The target is a SnoaL-like domain-containing protein from Aspergillus.

Target sequence: MASTRSSYPDIPAMQAIFSNLETGNYAAFFTHVADDVNWTVTGTHPLSGAFTNKTDLQKHALGTIQKCMDRNGLALEVINLAGGGSHPWAVAELRSHGNTRSGSRFDNRYAWVFRWNGQGTIEELRAYMDSALVERTIREIEFDGE

Starting minibinder: GGLSMSEEERRRERREILREQYEINEEWREIVEERIEDVEEAMAAGPDDEETRLKLKKQLINLENNHDAIEEELARIEAKLAD

Predicted complex (target, then binder):
Amino acid sequence: MASTRSSYPDIPAMQAIFSNLETGNYAAFFTHVADDVNWTVTGTHPLSGAFTNKTDLQKHALGTIQKCMDRNGLALEVINLAGGGSHPWAVAELRSHGNTRSGSRFDNRYAWVFRWNGQGTIEELRAYMDSALVERTIREIEFDGE
Amino acid sequence: GGLSMSEEERRRERREILREQYEINEEWREIVEERIEDVEEAMAAGPDDEETRLKLKKQLINLENNHDAIEEELARIEAKLAD
């Protein structure tokens, strides 16, 4: 039988971790993500992909959308948190705040379904989001940059 | 059959990941430093509106915290690469 952890980050701990995203502090947030995380950005848009380590996710998904934003960048507001504590699985409902370089609002919504490992870091995550908004945002930037 | 890597190959991969993480944090540092300059310039312009002044101060605090986190991560990666 595999051993199980008796507790994982609870709601207050997860709030503290995810509040880093609200202020755009990605460096602090990602200290709570395993180097070898399995992070899936779901959908069929340019940011989608199944990443098998933190670096690839940061480079190809986060980096791409950050480059679409104006100088104020992108922040993710925590709307709701569920799970954790006695269970390794949790959900973070998030809302983006940012404006694209072309002046459009990037007002996305997310559900991140994720699992804590025994060290209290995220080892698996599936990010569901408004794919249509992402597609339009990327297309808008490509058109505007012509 | 499964695939196995030599210990040398695994060490090389870990160091490459660390190097890429270092580059990411360097890019984040540059962006954050530019934003700090923007906020400091806006504050120096002396906006009359108290709401705007408070918002700028909060932004600066958040950016300085972000900068601190990035610097801490860069130092951690440097230490690991020195091993």

Nothing here is measured in a lab: the structures are computed, and each effect is judged by how the predicted interface scores.

## Mutant 1

I24D/N66D scores far below the starting design, our first running best, and yields no reliable pose. The binder's Asn66 originally hydrogen-bonds to the backbone of the target's Gly24 and lies against its Asn25, while binder Ile24 only grazes target Thr55, Gln58 and Lys59. Aspartate adds charge and lacks asparagine's hydrogen-bond donor, which may matter at 66.

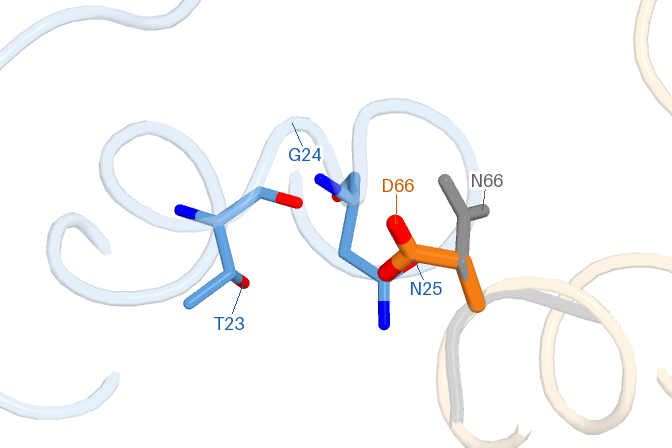
N66D laid onto the earlier pose near target Thr23, Gly24 and Asn25, with the old side chain gray, the new one orange and target residues blue. In every panel, a dashed line is a polar contact in that particular model; the discussion ignores those that don't recur across predictions.

## Mutant 2

N66T/R76T also lands far below the running best, with no dependable pose. Binder Arg76 has no consistent target contact to lose, so suspicion falls on position 66, where the shorter, branched threonine may not reach the target loop as the amide does.

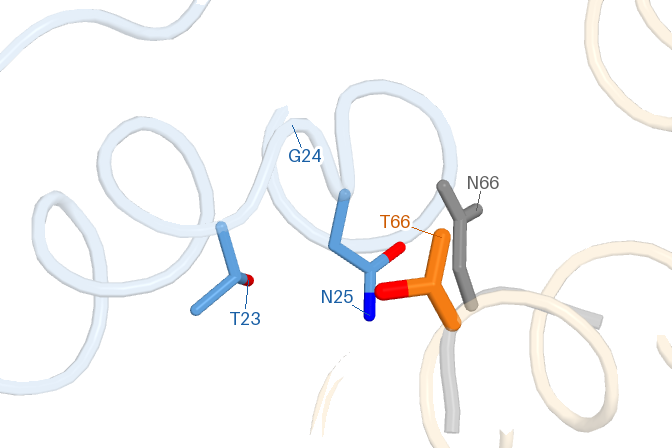
N66T beside target Thr23, Gly24 and Asn25.

## Mutant 3

E34H/N62G scores below the running best. On the binder's first helix, His34 rests on the target's Arg71 and hydrogen-bonds to its backbone, where glutamate hardly touched. On the second helix, Gly62 gives up asparagine's contact with target Thr23. Binder Trp28 and Arg35 also lose hydrogen bonds, to target Gln66 and the Arg71 backbone respectively, so the losses may outweigh the gains.

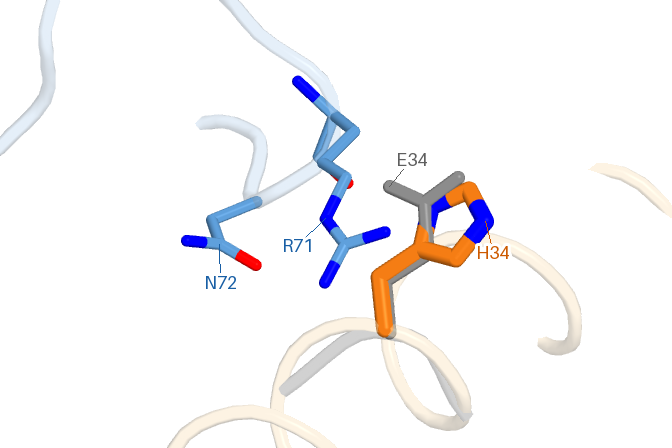
E34H near target Arg71 and Asn72, with the old binder laid onto the new pose.

## Mutant 4

With I24L/N62L, the design drops far below the running best and cannot be placed with confidence. Leucine changes the branching at binder position 24 and replaces the polar amide lying against target Thr23. Either could disturb the fit, but without a pose the cause stays open.

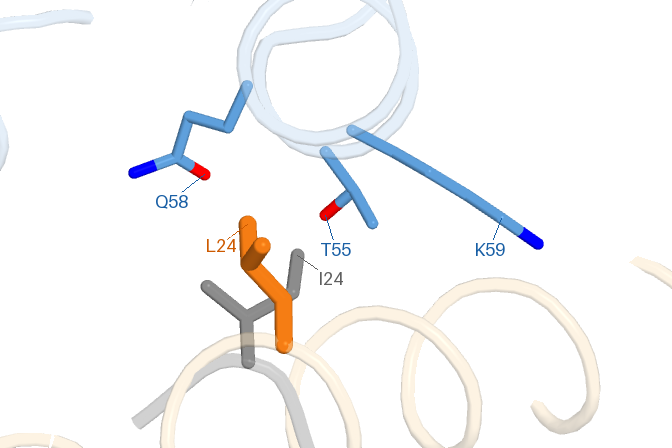
I24L beside target Thr55, Gln58 and Lys59.

## Mutant 5

E34Q/A69I scores far below the running best, again without a trustworthy pose. Binder Ala69 normally sits against the target's Ala28, and Glu34 brushes its Arg71. Isoleucine branches close to the backbone and suits a helix less well than alanine, but the lost charge at 34 could also contribute.

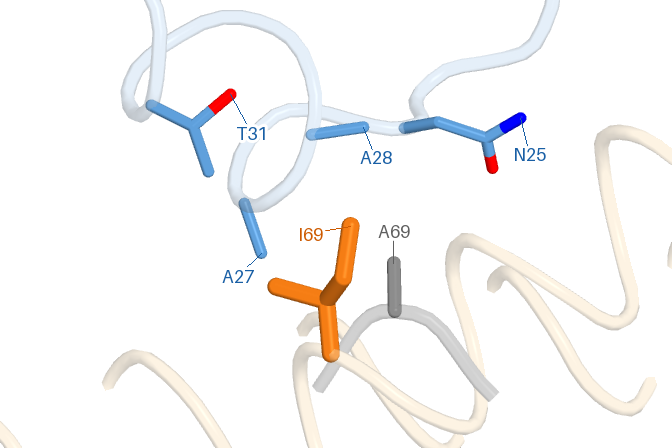
A69I among target Asn25, Ala27, Ala28 and Thr31.

## Mutant 6

E34N/A69Y scores about level with the running best and is not kept. Binder Tyr69 extends alanine's contact to cover target Ala27, Ala28 and Thr31, so a large residue can fit here. Binder Asn34 gains packing and hydrogen bonds with target Arg71. However, binder Trp28, Arg35 and Asn66 each lose a hydrogen bond, which may cancel the benefit.

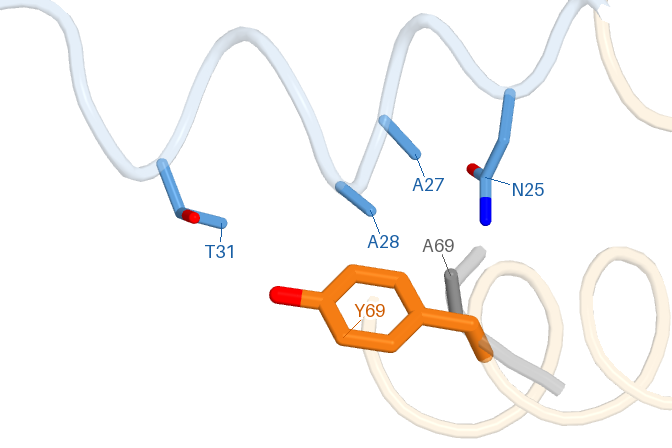
A69Y among target Asn25, Ala27, Ala28 and Thr31.

## Mutant 7

D38S/N62H falls far below the running best. Binder Asp38 forms a salt bridge with the target's Arg71, which the neutral Ser38 scarcely reaches, and binder Arg35 loses its bond to the backbone of target Asn72. His62 keeps asparagine's contact with target Thr23, so the missing charge pair looks the likelier cause.

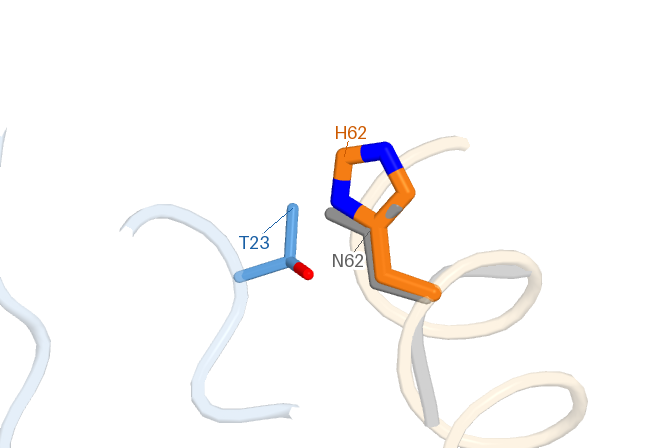
N62H beside target Thr23.

## Mutant 8

W28Y/E34L comes in far below the running best. Like tryptophan, binder Tyr28 lies on target Tyr26 and Ala27, but its hydrogen bond goes to target Gln58 instead of Gln66. Binder Leu34 makes no lasting contact, and Asn66 loses its bond to target Gly24. An aromatic ring alone may not reproduce the indole's shape and donor position.

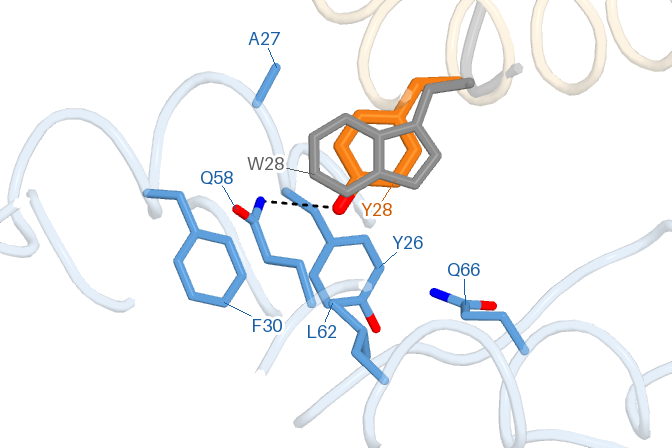
W28Y among target Tyr26, Ala27, Phe30, Gln58, Leu62 and Gln66.

## Mutant 9

W28R/N66M scores far below the running best, and no convincing pose emerges. At binder position 28, a flexible, charged chain replaces the flat ring on target Tyr26 and Ala27. At 66, methionine cannot supply the amide's hydrogen bond to the target backbone. Either loss could be responsible.

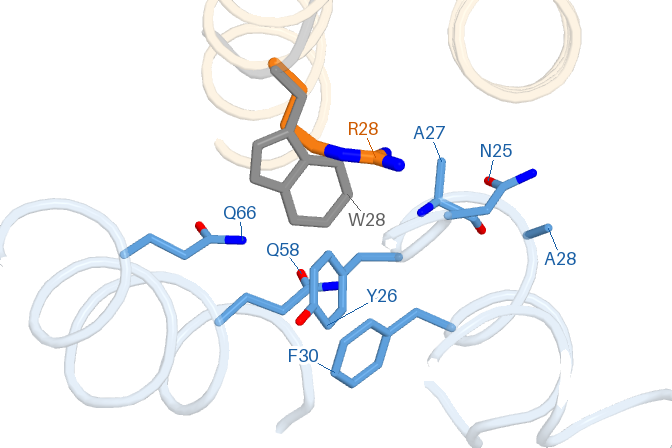
W28R laid onto the earlier pose, among target Asn25, Tyr26, Ala27, Ala28, Phe30, Gln58 and Gln66.

## Mutant 10

E16R/E34M scores above the running best and takes its place. Binder Met34 settles against the target's Arg71, which glutamate only brushed; a flexible nonpolar chain plausibly suits arginine's hydrocarbon stem. Position 16 has no regular target contact before or after, though its charge reversal could still help. Binder Asn66 lets go of target Gly24 and now hydrogen-bonds to the Thr23 backbone and Asn25.

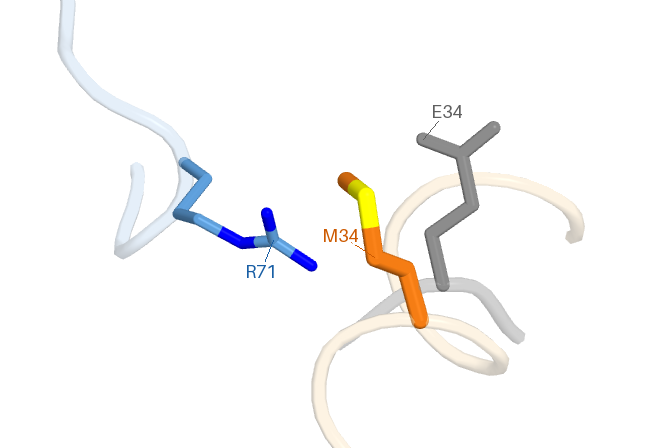
E34M beside target Arg71.

## Mutant 11

N65K/N66S ends up far below the new running best. Binder Ser66 keeps the packing and hydrogen bond with target Asn25 but loses the bond to the Thr23 backbone. Position 65 only skims Asn25 with either residue. Serine is probably too short to bridge both partners, although the added lysine charge may play a part.

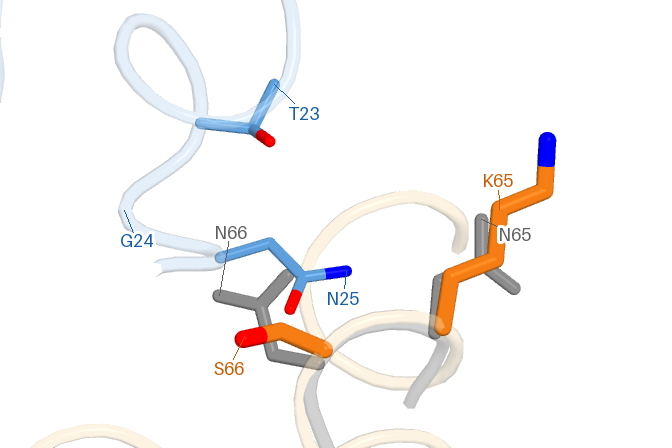
N66S and N65K beside target Thr23, Gly24 and Asn25.

## Mutant 12

For D38Q/A69R, the score is far below the running best and the pose is uncertain. Glutamine removes the binder's negative charge opposite target Arg71, as serine did earlier. Arginine meanwhile puts a long, positive chain where alanine met target Ala28. The result fits a need for the salt bridge without isolating it.

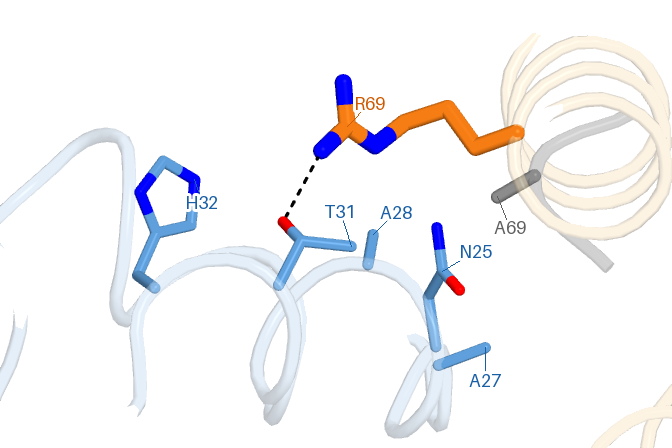
A69R among target Asn25, Ala27, Ala28, Thr31 and His32.

## Mutant 13

R16Y/M34H scores far below the running best. Binder His34 keeps methionine's contact with target Arg71 and adds a bond to its backbone, while Tyr16 stays clear of the target. As in mutant 3, which also has His34, binder Trp28 gains contact with target Phe30 and Gln58 but loses its bond to Gln66. Histidine may shift the whole binder unfavorably.

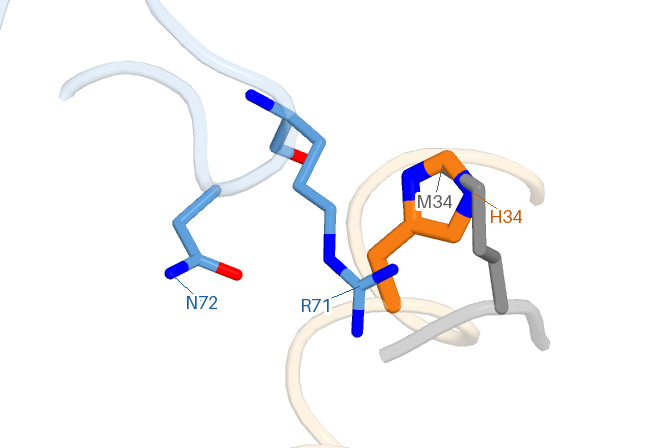
M34H beside target Arg71 and Asn72.

## Mutant 14

Q21I/M34R sits far below the running best, with no credible pose. Binder Gln21 normally touches and hydrogen-bonds to the target's Thr55, and isoleucine cannot make that bond. Arg34 also brings a positive charge toward target Arg71, so repulsion may add to the loss.

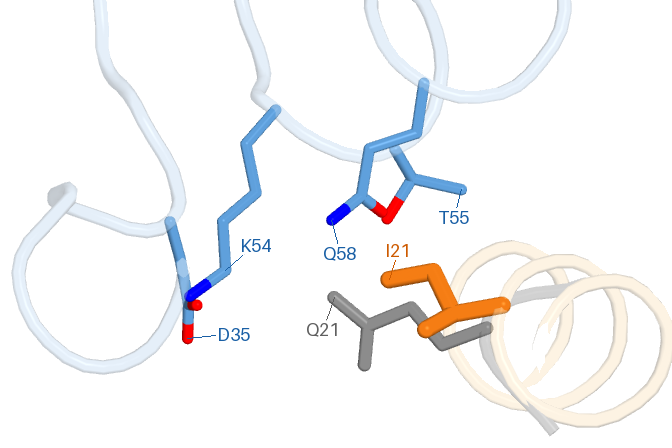
Q21I laid onto the earlier pose, among target Asp35, Lys54, Thr55 and Gln58.

## Mutant 15

I31Q/A69S scores above the running best and is carried forward. Binder Ser69 keeps alanine's contact with target Ala28, and its hydroxyl adds a hydrogen bond to target Asn25. Binder Gln31 gives up isoleucine's glancing contact with target Arg71. The new bond is a plausible explanation, though neither swap is tried alone.

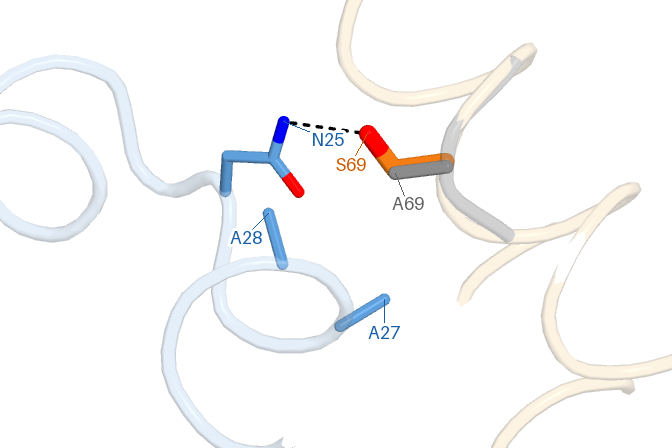
A69S beside target Asn25, Ala27 and Ala28.

## Mutant 16

W28S/M34D scores below this running best. Binder Ser28 loses both the packing on target Tyr26 and Ala27 and the bond to Gln66. Binder Asp34 hardly meets target Arg71, despite its opposite charge. Shortening both side chains probably leaves too little surface in contact.

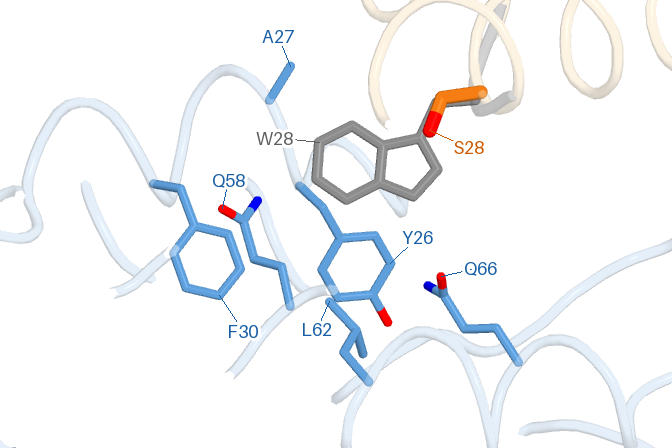
W28S among target Tyr26, Ala27, Phe30, Gln58, Leu62 and Gln66.

## Mutant 17

N62H/E73V roughly ties the running best, which stays unchanged. Binder His62 preserves the contact with target Thr23, and Val73 grazes target Ala27 as well as the Thr31 that glutamate skimmed. Since His62 is tolerated here, D38S becomes the stronger suspect in mutant 7, although the backgrounds differ.

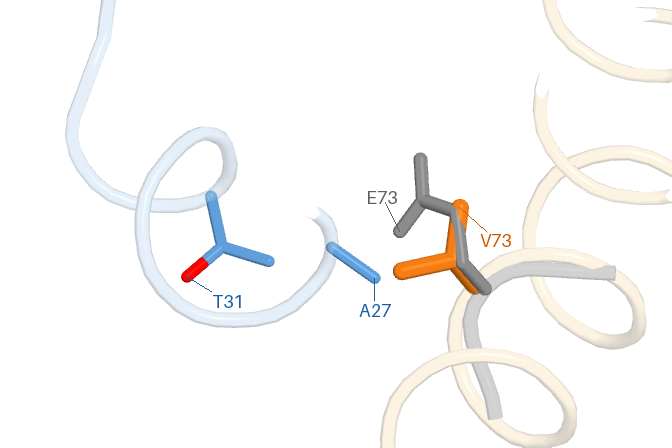
E73V beside target Ala27 and Thr31.

## Mutant 18

N66H/I70Q scores far below the running best. Binder His66 still lies against target Asn25 but loses the hydrogen bonds to it and to the Thr23 backbone. Position 70 only brushes target Ala27 either way. Binder Arg35 also loosens from target Arg71 and Asn72. The ring apparently cannot match the amide's bonding geometry.

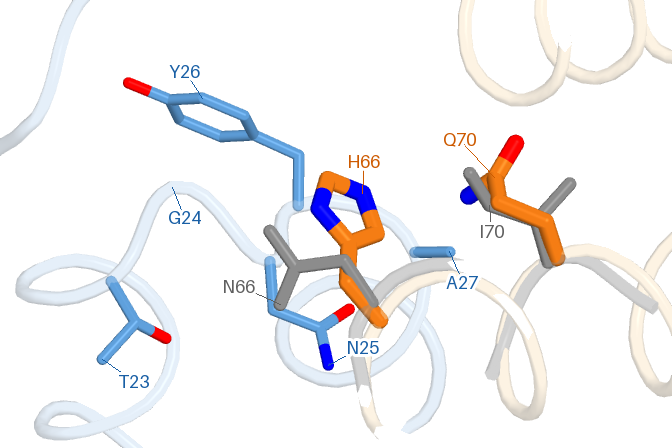
N66H and I70Q beside target Thr23, Gly24, Asn25, Tyr26 and Ala27.

## What the target wants

The best design overall is mutant 15, which carries E16R/I31Q/E34M/A69S, scores above the start and has a confidently predicted interface.

Final sequence: GGLSMSEEERRRERRRILREQYEINEEWREQVEMRIEDVEEAMAAGPDDEETRLKLKKQLINLENNHDSIEEELARIEAKLAD

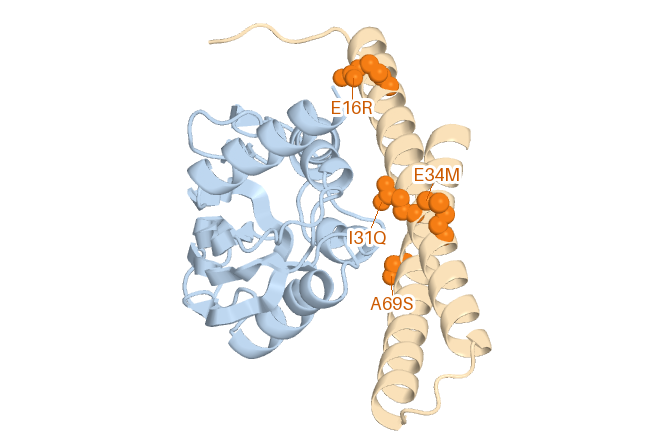
The final complex, with the target pale blue, the binder pale orange and side chains that differ from the start as orange spheres.

Because the swaps come in pairs, each preference is an inference. On the binder's first helix, the predictions favor tryptophan at 28, covering target Tyr26 and Ala27 and bonding to Gln66. They favor surrounding the target's Arg71 with an acidic Asp38, a flexible Met34 and Arg35, which also bonds to the target's Asn72 backbone. Further along the interface, binder Gln21 supplies a hydrogen bond to target Thr55, while Ile24 and Glu20 meet target Lys59 through packing and a salt bridge.

On the second helix, the predictions favor polar groups facing the target from Thr23 to Asn25. Binder Asn66 stands out, since every mutant replacing it scores far below its running best. Serine at 69 offers another bond to target Asn25, and either asparagine or histidine at 62 can rest on target Thr23.

The predictions argue against replacing binder Asn66 or Trp28, neutralizing Asp38, or putting histidine or arginine at 34. They also give little reason to add contacts at one position when established hydrogen bonds are lost elsewhere.